Client: Which surface of the target does this minibinder cover? The target is a DUF4325 domain-containing protein from Chryseobacterium, possibly just one domain of it.

Target sequence: MRKIKINIGGKERVAKLGLGFLEQLTKSENISIIDFLKKFETETLFILPKMLFHSISYNDKIEGLEIDYKLSDVYDWVDDLGIQHETIINFNSAFAESIRTHIPNEEGKKVPQKKVEKK

Starting binder sequence: SKFKYKKESLSGLDLQRRMFSALVKALEGEVKVRAYEKKNGDPLFAFRYDDKLEVFVNDNGNYYVYSVEVKNEKEVEEFVEELLQ

Co-folded model of the target and the binder:
């Protein structure tokens, strides 16, 4: 999923995932995507607000919306929600899926997926 | 189940840290990664290194890692299918 809606910082926001967001993230943090993700293991609490800030601000920039918040505000938003809030968990899952789609397994083949009955 | 597996309960933070660590290894080509859709629409991530498979699950806010030995891709699919039921 490339875009997800996130209720954070007092309103419904949109995070846009994918290569454009990743370029903004890695350039702003002056680090490769692999090294950034390795910091997630050891610096989870501080890496997550950066992932949120860049994915939301990237979306707002390309949509022509005002970016009236800064990274420090996003730290506060995450602090207010808590790292275990459903919003954060859903974001982490969407981010992981976005990265996974770019990992080569077998060229030209999708990762096997089985349909699950939805009720 | 024909599988002998270990089920480990984790905090949400610990699960996220372990899952992203495995994702890094997948980006580096050391681990194969797959995603499956659960009944509620959430992704289920499975990571394989040789005969070892780890499956990361969020079950309504309860977080688990399943660790199991698998011999081939067929067994990976069979084990994940059991978890998706």

Consultant: It covers a largely helical face, where target residues Leu37, Phe40, Met51, Phe95 and Ile99 form a hydrophobic patch, with charged Lys38, Glu41, Glu97 and Arg100 nearby. The binder lays its first helix along the patch, and its strands reach toward target Arg100. All structures and binding outcomes here are computed, not measured.

Client: The first round substitutes R17V, K32N, A35E and E77W into the binder. What happens?

Consultant: Predicted affinity decreases sharply, and no reliable pose emerges. Binder Ala35 originally packs against target Arg100, while the other replaced residues only graze the target. The simultaneous changes leave the cause open.

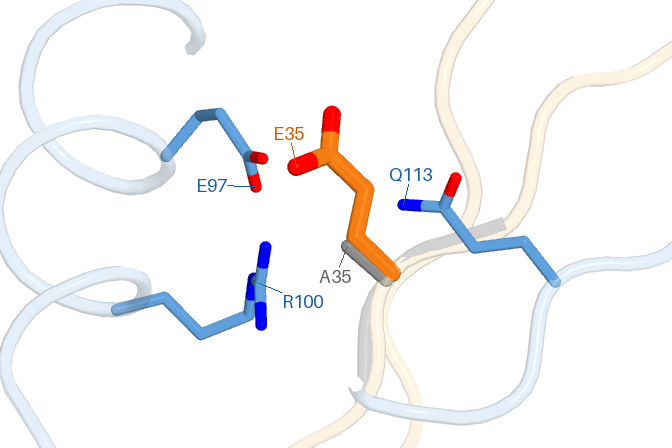
A35E, laid onto the earlier pose, near target Glu97 and Arg100, with the old side chain gray, the new one orange and target residues blue. In every panel, a dashed line is a polar contact in that particular model; the discussion ignores those that don't recur across predictions.

Client: And R17E alone?

Consultant: It is expected to reduce affinity greatly, again without a credible pose. Binder Arg17 only brushes target Phe40, Glu41 and Thr44, but reversing its charge may set up repulsion with Glu41. A lightly touching residue can still matter.

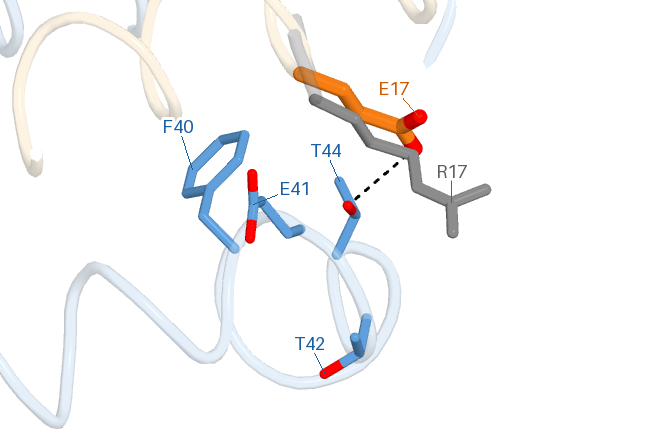
R17E with target Phe40, Glu41 and Thr44.

Client: What about L27W, E28Y, P43T and Y63I?

Consultant: The predicted effect is negative. Binder Trp27 keeps target Ile34 and Ile103 but misses Ile99, which leucine reaches. Binder Tyr28 trades a salt bridge to target Lys38 for a hydrogen bond and packing. Either could contribute, although neither is isolated.

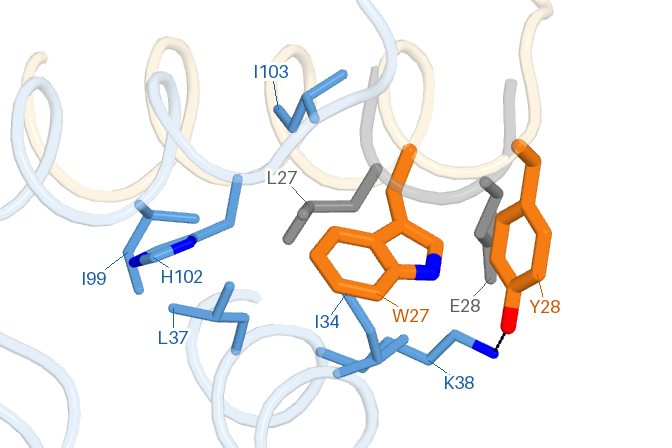
L27W and E28Y with target Ile34, Lys38, Ile99 and Ile103.

Client: How do Q16E, V33I, R34K and A35R fare?

Consultant: Predicted affinity falls steeply, with no dependable placement. Binder Gln16 normally lies against target Phe40 and Asn92, where a charge may be costly to bury. An arginine at binder position 35 could also repel target Arg100.

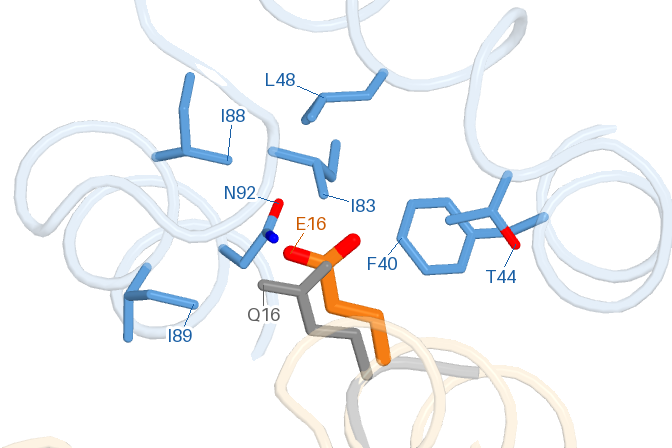
Q16E, laid onto the earlier pose, near target Phe40, Ile89 and Asn92.

Client: And R17D, R34W, A35Y and F45M?

Consultant: These are also expected to reduce affinity greatly, and the pose is uncertain. An acid again replaces binder Arg17, while binder Phe45 gives up the ring that rests on target Ala96 and Glu97. Their separate costs are unknown.

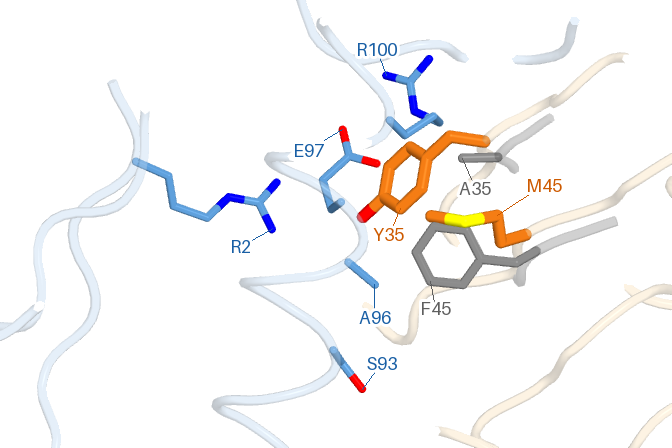
A35Y and F45M with target Ala96, Glu97 and Arg100.

Client: Next come F20M, L23V, D42S and P43F.

Consultant: Predicted affinity decreases, and the binder shifts. Its Phe20 spans target Leu37, Phe40, Met51, Asn92 and Phe95, whereas methionine retains only the phenylalanines. Binder Val23 preserves leucine's contacts, and Phe43 gains packing on target Ser93. Poorer filling of the hydrophobic patch is a plausible explanation.

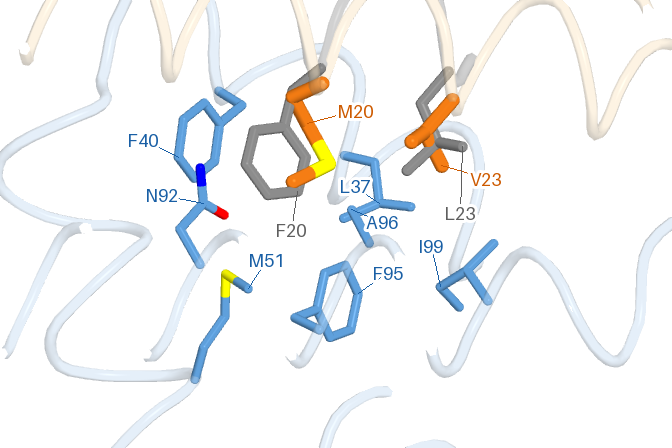
F20M and L23V with target Phe40, Met51, Phe95 and Ile99.

Client: What does A35I do by itself?

Consultant: Its predicted effect is negative. Binder Ile35 keeps target Arg100 and adds Glu97, so more contact does not mean a better fit. I infer that a branched hydrophobic group suits this charged spot less well than a small methyl.

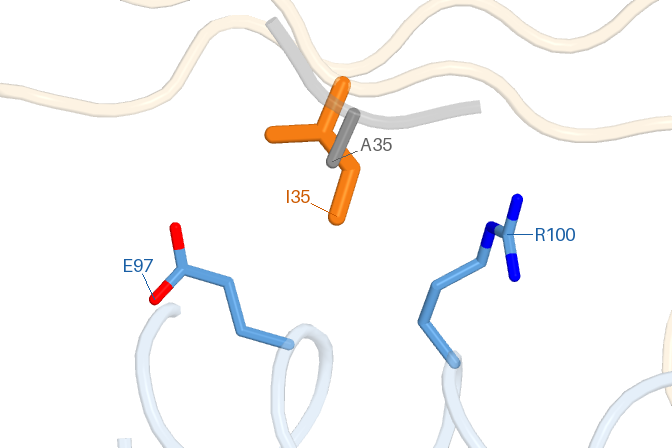
A35I with target Glu97 and Arg100.

Client: And Y36W?

Consultant: It is expected to enhance affinity, and this becomes the running best. Binder Tyr36 grazes target Lys114, while tryptophan has no lasting target contact. Elsewhere, binder Arg17 settles against target Phe40, and binder Glu81 forms a salt bridge with target Lys115. The benefit seems indirect, perhaps through how the binder's sheet sits.

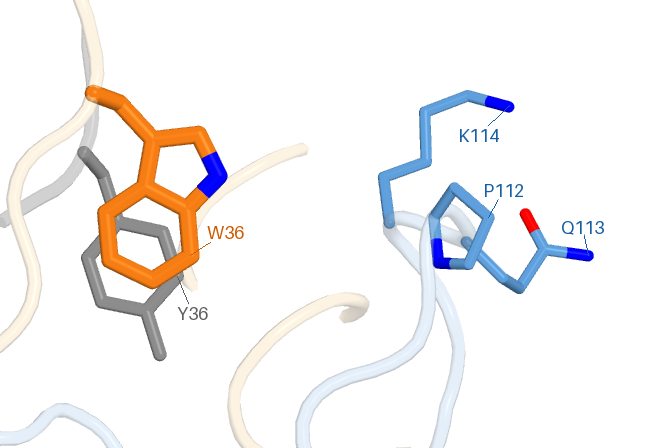
Y36W with target Pro112, Gln113 and Lys114.

Client: With Trp36 carried forward, what about N58L, N72K, E73Q and E77V?

Consultant: Predicted affinity drops sharply, and the pose moves. Binder Gln73 gains target Glu107, but binder Met19 leaves target Ala96 and the bridge to target Lys115 disappears. The replaced residues have little direct contact, so the size of the drop is hard to explain.

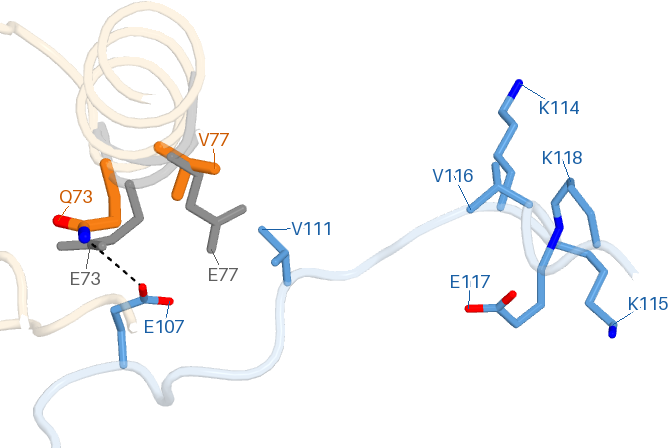
E73Q and E77V with target Glu107, Lys114 and Lys115.

Client: How about Q16F, K32M, Y49R and E73N?

Consultant: Predicted affinity increases, and all of them join the running best. Binder Phe16 keeps glutamine's contacts with target Phe40, Ile89 and Asn92 and adds Ser93; a ring plausibly suits that partly hydrophobic surface. Binder Met32 exchanges a salt bridge with target Glu107 for packing on Glu106, which binder Asn73 grazes, while Arg49 stays clear of the target. The bridge to target Lys115 is lost here too, so it appears dispensable. No substitution earns sole credit.

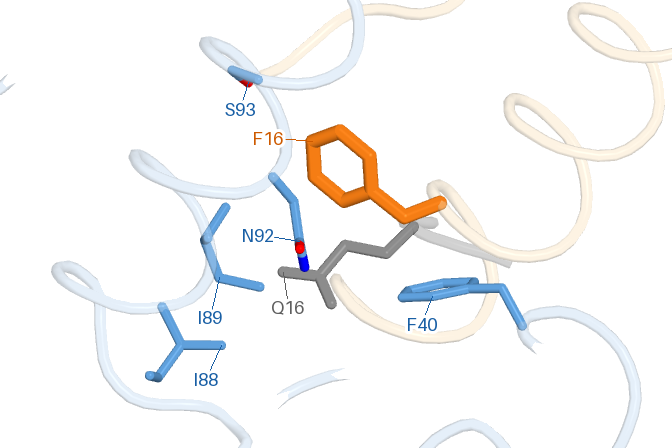
Q16F with target Phe40, Ile89, Asn92 and Ser93.

Client: What does R34Y do to that design?

Consultant: It is expected to reduce affinity. Binder Arg34 lightly touches target Arg100, whereas tyrosine packs on target Pro112. Meanwhile binder Ala26 loses target Ile103, and binder Met32 loses target Glu106, which may outweigh the new contact.

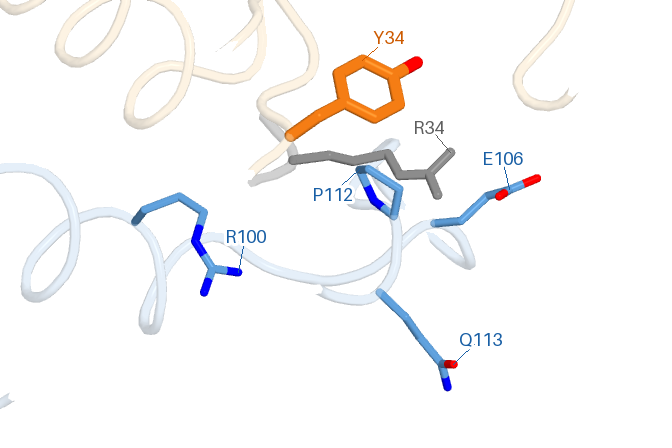
R34Y with target Arg100, Glu106 and Pro112.

Client: And R17E, R34Q, A35E and E37F together?

Consultant: The predicted effect is strongly negative. Binder Glu35 forms a salt bridge with target Arg100 but also sits near the like charge of target Glu97. Binder Glu17 still hydrogen-bonds to target Thr44 yet loses Phe40. As the pose shifts, binder Phe16 leaves target Phe40 and binder Phe20 leaves target Met51, suggesting weakened central packing.

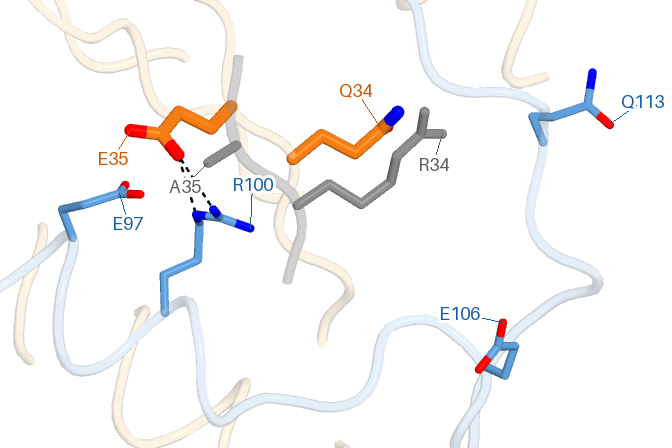
A35E and R34Q with target Glu97, Arg100 and Glu106.

Client: What follows from G12A, M19I, A26G and R34Q?

Consultant: Predicted affinity decreases. Binder Ala12 gains packing on target Ile89 while binder Phe16 loses it. Glycine at binder position 26 removes the methyl resting on target Ile103 and may loosen the helix. Binder Ile19 and Gln34 make only glancing contacts, like their predecessors.

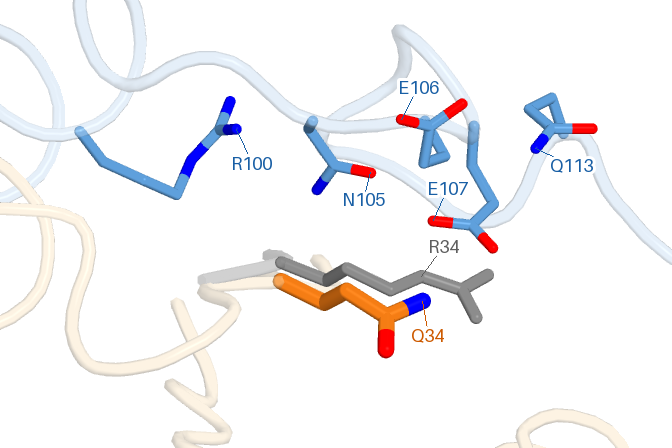
R34Q with target Arg100, Asn105 and Glu106.

Client: What about V33F alone?

Consultant: It is expected to reduce affinity substantially. The ring touches target Arg100 and Ile103, as valine does, but binder Phe20, Ala35 and Pro43 lose target Ala96, Arg100 and Ser93, respectively. The extra bulk probably props the surfaces apart.

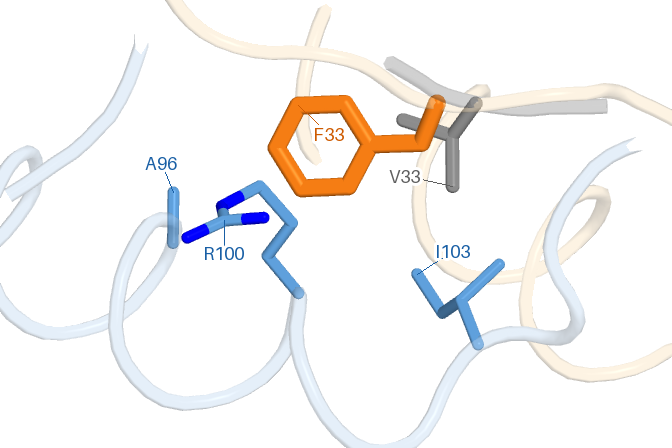
V33F with target Ala96, Arg100 and Ile103.

Client: And L13T, F20T, L23F and R34H?

Consultant: Predicted affinity plunges, leaving no trustworthy pose. Small, polar threonines replace binder Leu13, which covers target Thr44 and Ile83, and binder Phe20, at the heart of the patch. That probably strips away hydrophobic packing, while binder Phe23 may crowd target Ala96 and Ile99.

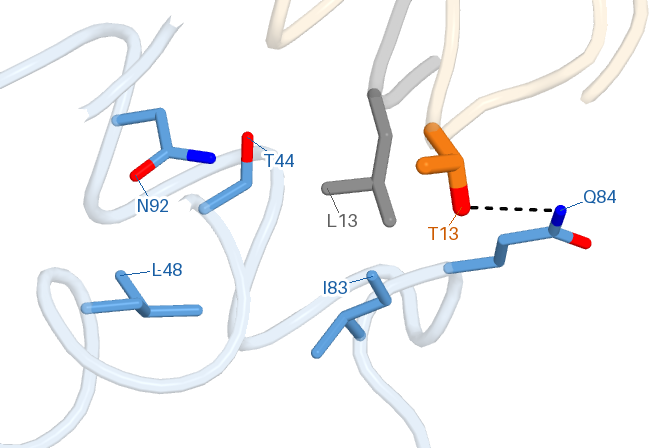
L13T with target Thr44, Leu48 and Ile83.

Client: How do A26E, E28R, M32L and A35L turn out?

Consultant: The predicted effect is strongly negative, and the binder cannot be placed with confidence. Its Glu28 pairs with target Lys38, so arginine could turn attraction into repulsion. The group also puts a charge beside target Ile103 and enlarges binder Ala35, and any of these might contribute.

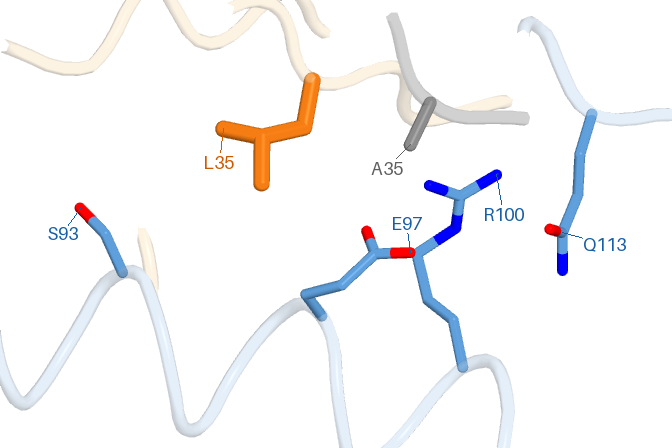
A35L with target Ser93, Glu97 and Arg100.

Client: What about L13Y, S21G, R34E and F45Y?

Consultant: Predicted affinity decreases greatly. New hydrogen bonds join binder Tyr13 to target Gln84 and binder Tyr45 to target Glu97, but binder Gly21 cannot keep serine's bond to target Glu41. Binder Phe16 and Arg17 also lose target Phe40, and binder Phe20 loses target Met51. The added polar contacts apparently cannot make up for this.

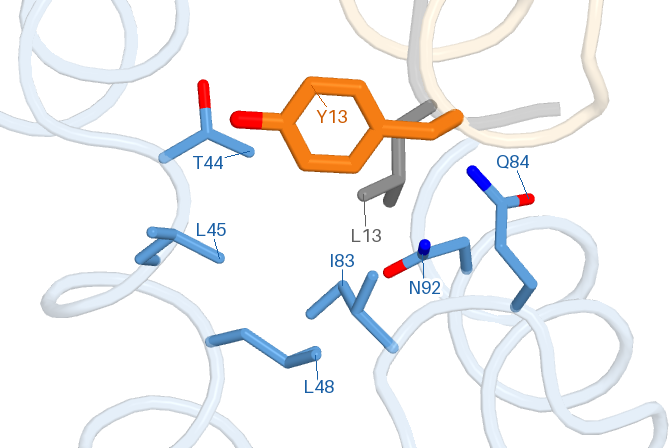
L13Y with target Thr44, Leu45, Ile83 and Gln84.

Client: And D50G?

Consultant: Predicted affinity is essentially unchanged, and the running best stays. Neither residue in this binder loop holds a target contact, which fits the neutral result, although binder Pro43 slips off target Ser93.

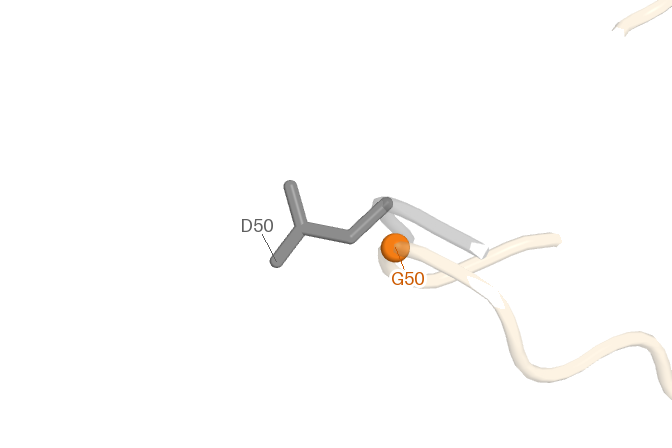
D50G, with no target residue close enough to draw.

Client: What does R34F do?

Consultant: It is expected to reduce affinity. The ring only grazes target Lys110, and binder Ala26 loses target Ile103, as it does with tyrosine here. Arginine may help through its charge near the target's acidic loop, though its direct contacts do not establish that.

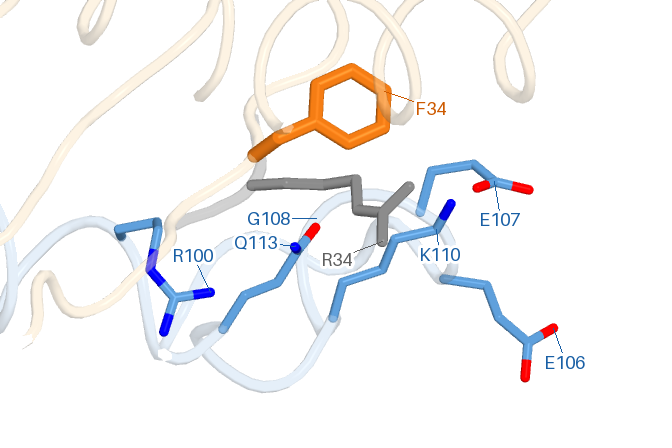
R34F with target Arg100, Glu106, Glu107 and Lys110.

Client: Which design is best overall?

Consultant: The one carrying Q16F, K32M, Y36W, Y49R and E73N. Its predicted affinity is far higher than the starting binder's, and its interface is modelled with confidence.

Final binder sequence: SKFKYKKESLSGLDLFRRMFSALVKALEGEVMVRAWEKKNGDPLFAFRRDDKLEVFVNDNGNYYVYSVEVKNNKEVEEFVEELLQ

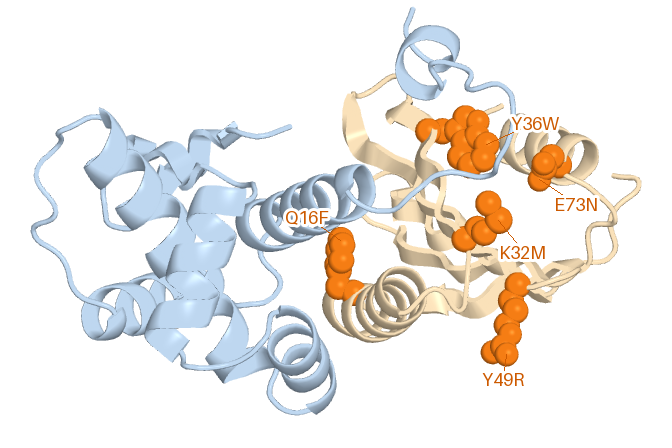
The final complex, with the target pale blue, the binder pale orange and side chains that differ from the start as orange spheres.

Client: So what does this target want from a binder?

Consultant: The predictions favor a helix with a hydrophobic face: binder Phe20 on target Phe40, Met51, Phe95 and Ala96, with Phe16 alongside and leucines at binder positions 13, 23 and 27. Around it, they favor binder Arg17 near target Thr44 and Glu41, binder Ser21 bonded to target Glu41, and binder Glu28 paired with target Lys38. Much of that rests on contacts and grouped substitutions.

On the binder's strands, single substitutions support compact Val33 and Ala35 against target Arg100, arginine over an aromatic at 34, and tryptophan at 36. Binder Phe45 completes the packing on target Ala96, Glu97 and Arg100. The predictions argue against an acid at binder position 17, bulk at 33 or 35, and new peripheral contacts that come at the expense of the central hydrophobic packing.